Q: The target is Thioesterase domain-containing protein, from Gemmiger: MQTKDQMAGEQLQRLEQESGFMTHNGIQAVYCGEDRAVVQAQVGPNALNCHGTAHGGFLFSLADNCAGLLALADGCSYVTLDASFHFLRAAKPGDMVTATATPVRRGRTVLVERVELTGPDGREMAEGTFTMYRVSSEPPARLR

The starting minibinder is: MDYDKLAKEFAKELRKRLKKKGIKPPKNPLKKAKSFKEVDRVMRIYDKILSDLAKKYKDDPNQKKFAKKFMKEYFKELSKAFRRADRLEKKRR

All structures and binding changes here are computed predictions, not experimental observations.

What does the binder substitution R44E do?

A: R44, in helix 2, rests against target G122. The variant ranks far lower. It has no reliable pose, so contacts cannot explain why.

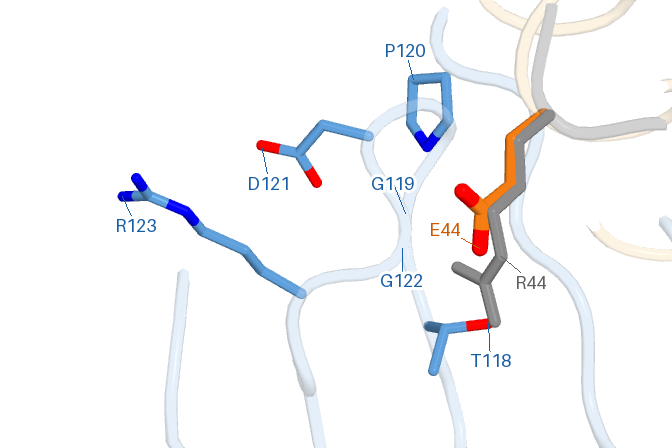
R44E overlaid on the earlier pose near target T118 and G122, with the old side chain gray, the new orange and target residues blue. Dashes in these pictures mark polar contacts in a single prediction; a bond that most other predictions lack is treated as absent in the text.

Q: What about A54L + K90L?

A: A54 in helix 2 grazes target Q42 and G94, while K90 in helix 3 has no lasting contact. The pair comes out far behind in the prediction. Its placement is uncertain, and neither substitution can be singled out.

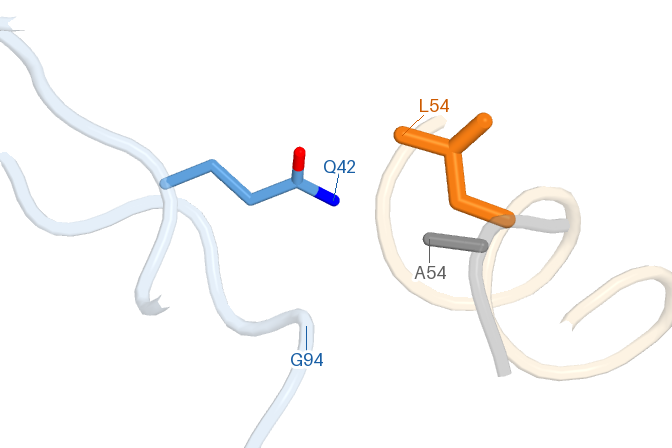
A54L beside target Q42 and G94.

Q: How does K5E + D47N fare?

A: K5 in helix 1 has no regular target partner. D47 in helix 2 hydrogen-bonds to target Q40 and touches M96 and P120. This trial is predicted to stabilize the complex and becomes the working design. N47 keeps Q40 and M96 and adds a hydrogen bond to target T98. An amide both donates and accepts hydrogen bonds, which may suit these polar neighbours, though E5 could contribute from outside the interface.

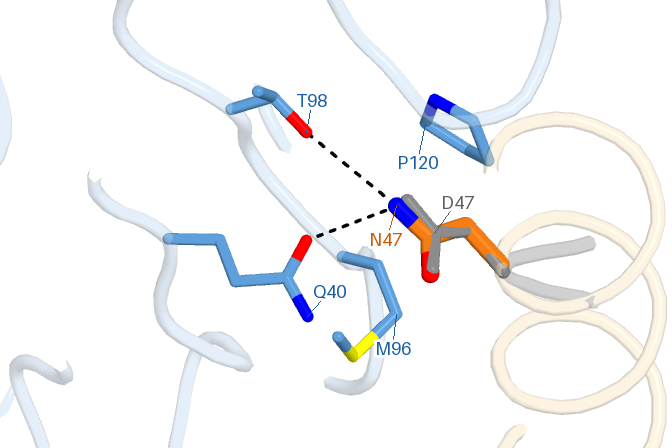
D47N among target Q40, M96, T98 and P120.

Q: And R44E + S79N on that background?

A: R44 now also hydrogen-bonds to target T118, and S79 in helix 3 bonds to the backbone of target V30. The rank is about the same, so neither is kept. E44 loses its bond, N79 retains one, and binder D40 gains a salt bridge to target R36. Why E44 is tolerated this time is unclear.

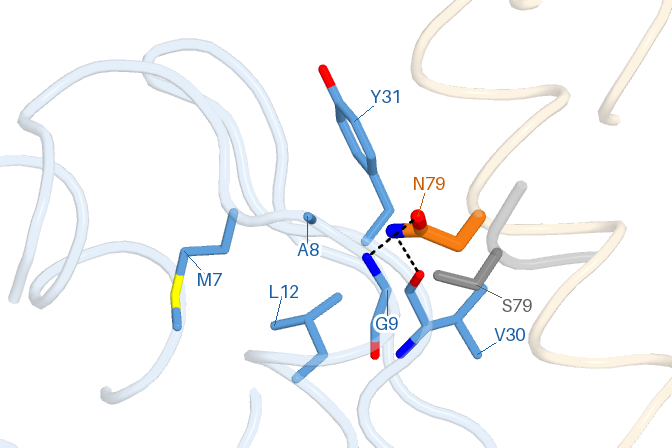
S79N near target G9, V30 and Y31.

Q: What happens with S79N + F82Y?

A: One turn from S79 and its backbone bond, F82 lies against target V30 and Y31. Predicted binding hardly changes, and the working design stays. N79 also bonds to the backbone of target G9, and Y82 reaches target V38, but R44 loses its hydrogen bond, perhaps offsetting the gains.

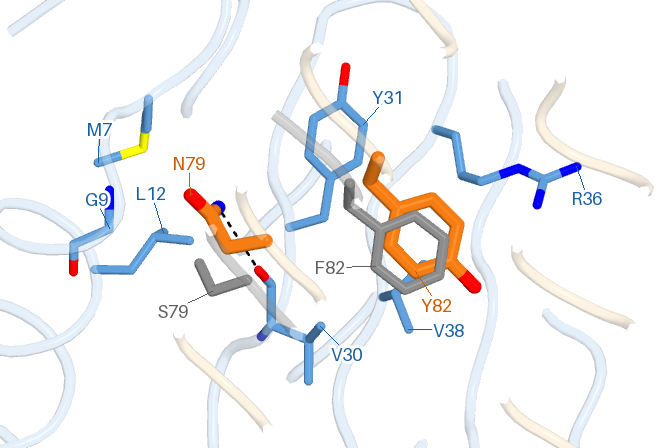
S79N + F82Y near target G9, V30, Y31 and V38.

Q: What does N47Y + K64W do?

A: N47 bonds to target Q40 and T98, while K64 in helix 3 brushes target P45. The pair is expected to reduce affinity and is dropped. W64 spreads over a patch including target Q42, P45 and P93, but Y47 lacks the T98 bond, and binder F75 leaves target Q40 and M96. The bulkier rings may disturb the central fit.

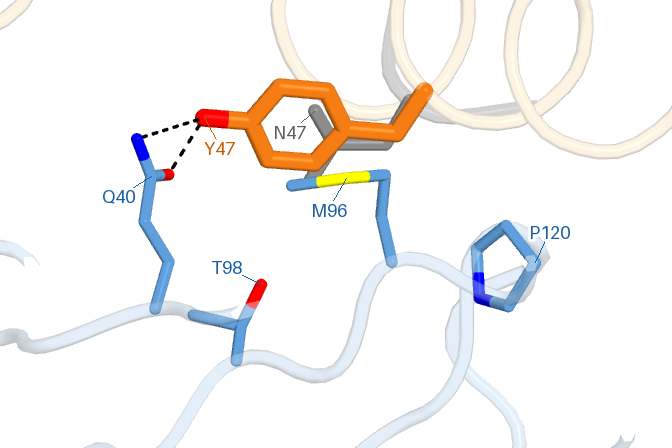
N47Y beside target Q40, M96, T98 and P120.

Q: How about S51T?

A: S51 in helix 2 hydrogen-bonds to the backbone of target M96 and touches P120. The variant comes out level in the prediction and is not adopted. T51 keeps both contacts and meets target D95, so its hydroxyl probably does the same job.

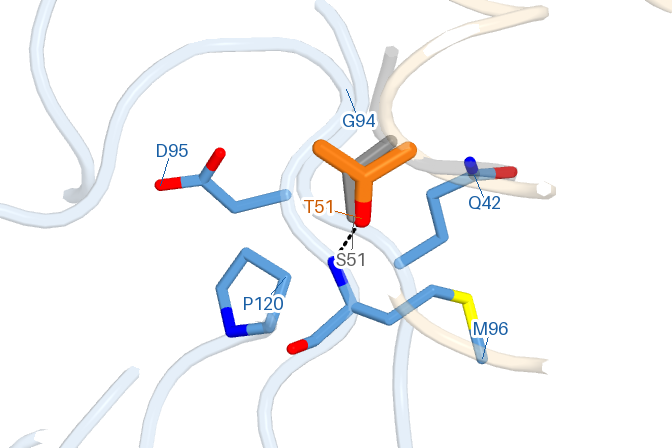
S51T near target D95, M96 and P120.

Q: And K48E + R87K?

A: K48 in helix 2 leans on target P120, and R87 in helix 3 skims target Q6. Expected affinity is much the same, so neither carries forward. E48 touches target P120 and D121, while K87 has no persistent partner. The P120 contact may depend more on the side chain's carbon stem than its charge.

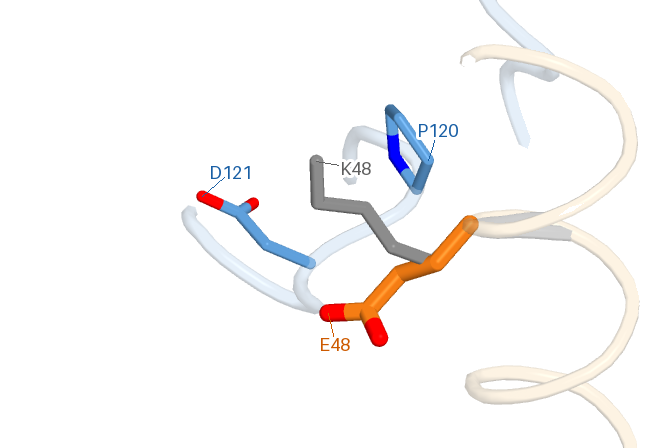
K48E beside target P120 and D121.

Q: What comes of F75T?

A: F75 in helix 3 sits against target Q28, Q40 and M96. The substitution is predicted to boost binding and joins the working design. T75 hydrogen-bonds to Q28 and touches target V30, while binder M71 and K76 gain contacts with target Q28 and Q13, respectively. A small side chain offering both a hydroxyl and a methyl seems to suit this partly polar strand surface.

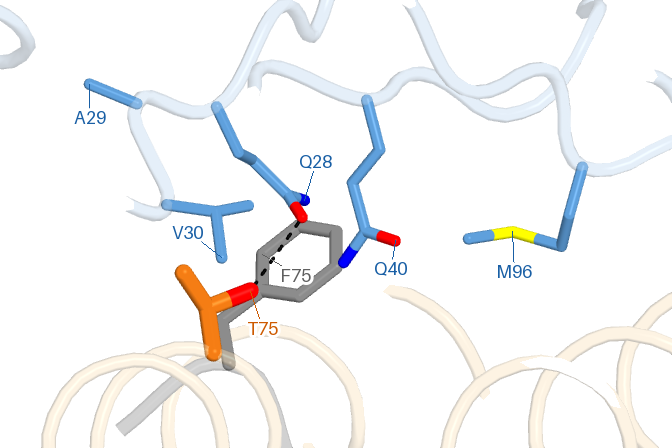
F75T among target Q28, V30, Q40 and M96.

Q: What does S51T do with T75 in place?

A: S51 still bonds to the backbone of target M96. The variant ranks about equally, and serine stays. T51 again keeps the bond and adds target D95, suggesting there is room for its methyl but little benefit.

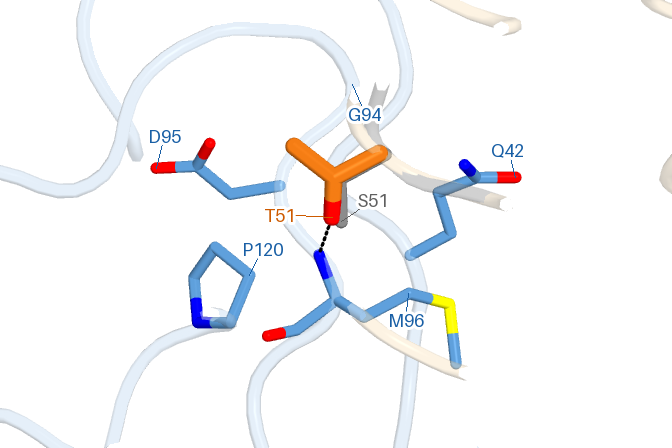
S51T beside target G94, D95 and M96.

Q: How does L50K + R87E compare?

A: L50 in helix 2 touches target M96 and bonds through its backbone to Q42; R87 grazes target Q6. The pair is predicted to destabilize the complex greatly and is discarded. K50 bonds to Q42 but leaves M96, and binder S51 loses its hydrogen bond. Lost hydrophobic packing is a plausible cause, though the charge reversal at binder position 87 may matter too.

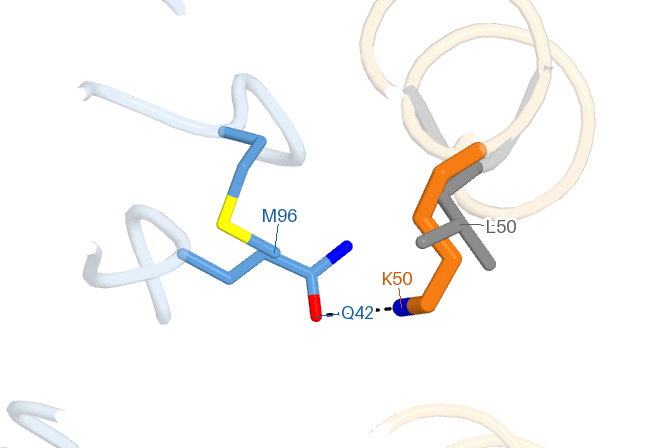
L50K near target Q42 and M96.

Q: What about F36E + Y74T?

A: F36 in helix 2 lies against target Y31 and R36, and Y74 in helix 3 just reaches target Q40. This trial ranks far below the working design. E36 forms a salt bridge with R36 but loses Y31, T74 makes no lasting contact, and binder L78 leaves target V30. Charge pairing may be a poor replacement for the packing of one or both rings.

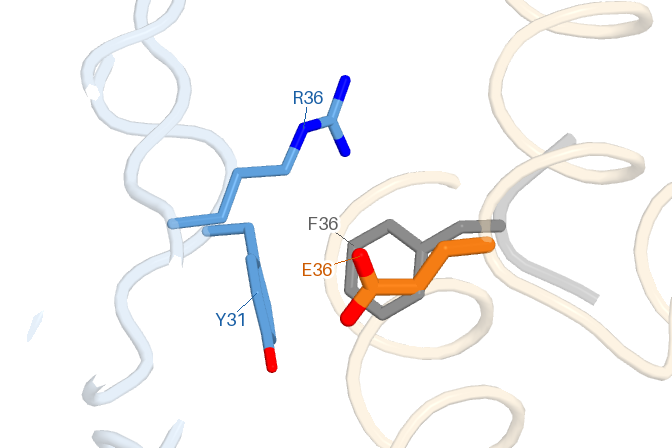
F36E beside target Y31 and R36.

Q: And S79N alone?

A: S79 bonds to the backbone of target V30. The prediction is essentially a tie, so serine remains. N79 makes the same bond, suggesting that either small polar side chain serves.

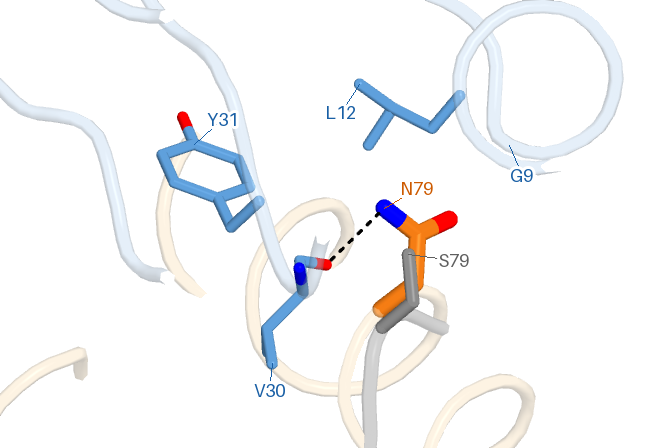
S79N near target L12, V30 and Y31.

Q: What happens with M43H + L78Y?

A: M43 in helix 2 touches target T98, and L78 in helix 3 touches target V30. Together the substitutions are predicted to diminish binding sharply, and both are dropped. Y78 keeps V30 and H43 hydrogen-bonds to T98, but binder N47 trades its bonds to target Q40 and T98 for one to the M96 backbone. Disrupting that network may be the cost.

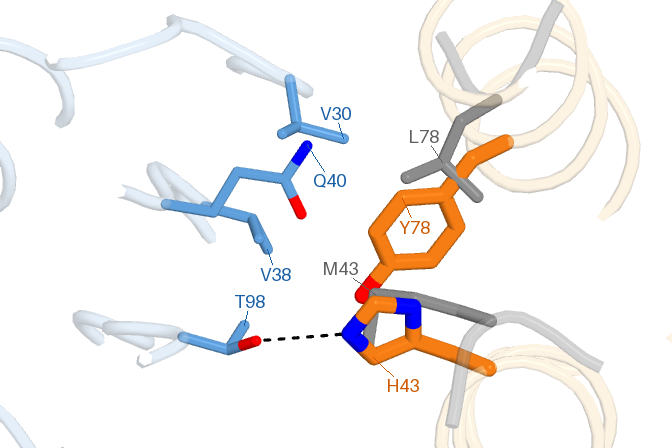
M43H + L78Y near target V30, V38, Q40 and T98.

Q: How does F82Y do by itself?

A: F82 covers target V30 and Y31. Expected affinity barely moves, and phenylalanine stays. Y82 keeps both contacts and adds target V38, so the shared aromatic ring is probably what counts.

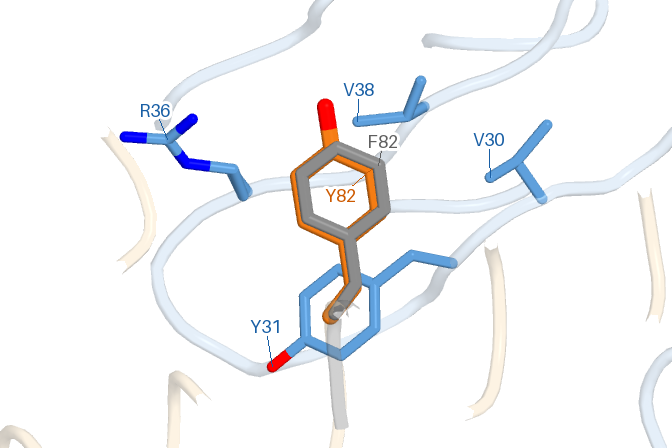
F82Y among target V30, Y31, R36 and V38.

Q: What about S51T + S79P?

A: These serines bond to the backbones of target M96 and V30, respectively. The pair comes out far behind in the prediction and is not kept. Both bonds disappear, although P79 still touches V30. Since S51T alone is tolerated, proline is the likely cause: it cannot donate a hydrogen bond and tends to distort helices.

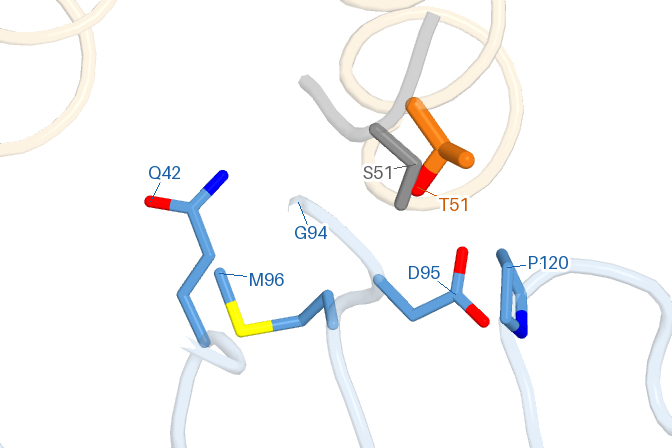
S51T near target Q42, D95, M96 and P120.

Q: What does K76V do?

A: K76 in helix 3 rests on target Q13. The rank is nearly unchanged, leaving the working design as it is. The shorter V76 scarcely reaches Q13, suggesting that this contact contributes little.

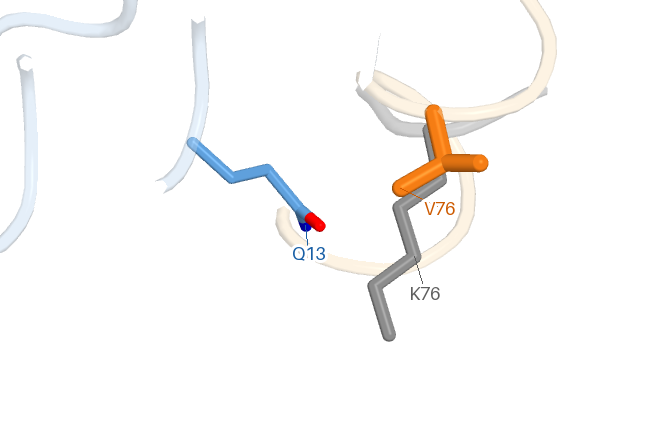
K76V beside target Q13.

Q: And N47Q + M71I?

A: N47 bonds to target Q40 and T98, while M71 in helix 3 touches target Q28 and M96. Predicted binding is similar, so neither is adopted. Q47 keeps both bonds, presumably because it retains an amide. I71 shifts from Q28 to target Q42, and binder T75 loses its Q28 bond, so that bond alone may not explain threonine's advantage.

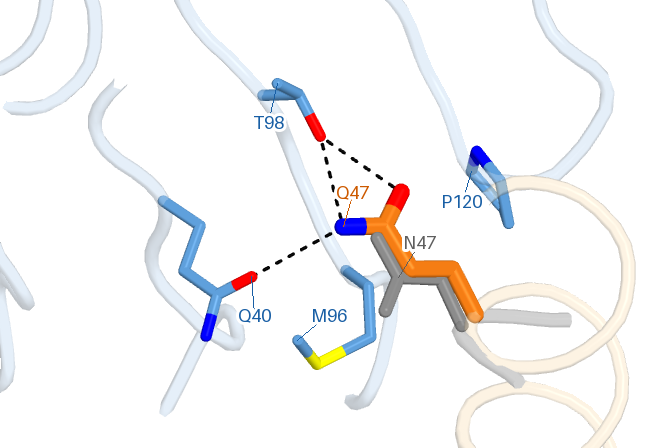
N47Q among target Q40, M96, T98 and P120.

Q: Which design is best overall?

A: The one carrying K5E + D47N + F75T, which ranks far higher than the start and has a confidently predicted interface. Its sequence is: MDYDELAKEFAKELRKRLKKKGIKPPKNPLKKAKSFKEVDRVMRIYNKILSDLAKKYKDDPNQKKFAKKFMKEYTKELSKAFRRADRLEKKRR

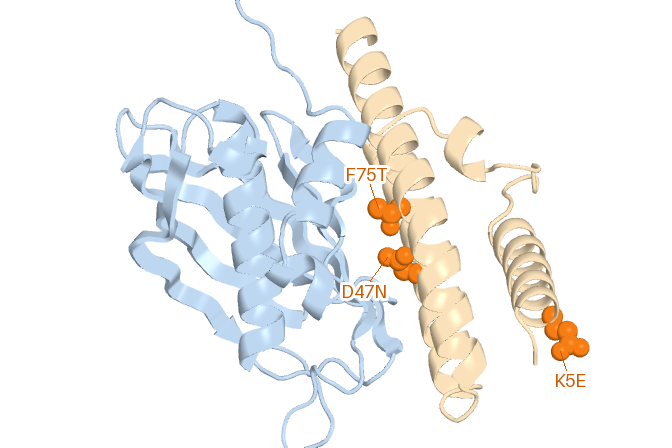
The final complex, with the target pale blue, the binder pale orange and the K5E, D47N and F75T side chains as orange spheres.

Q: What does this target want from a binder?

A: The predictions favor helices 2 and 3 meeting the target's strands with a mix of compact polar and hydrophobic side chains. At binder position 75, threonine is preferred to phenylalanine beside target Q28 and V30, the one gain traced to a single substitution. An amide at 47 appears to suit target Q40 and T98. Small hydrogen-bond donors reach the target backbone: serine or threonine at 51 for M96, and serine or asparagine at 79 for V30.

Around these, the predictions favor keeping aromatic rings at binder positions 36 and 82 against target Y31, and hydrophobic side chains at 43, 50 and 78 against target T98, M96 and V30, respectively. Binder positions 48 and 76 look more permissive.

They argue against proline at binder position 79 and, less certainly because the substitutions come in pairs, against charges at 36 or 50, rings at 43, 47 or 78, and extra bulk at 54. Arginine is the safer choice at 44. Extra contacts often bring no predicted gain, especially when they displace existing hydrogen bonds or packing.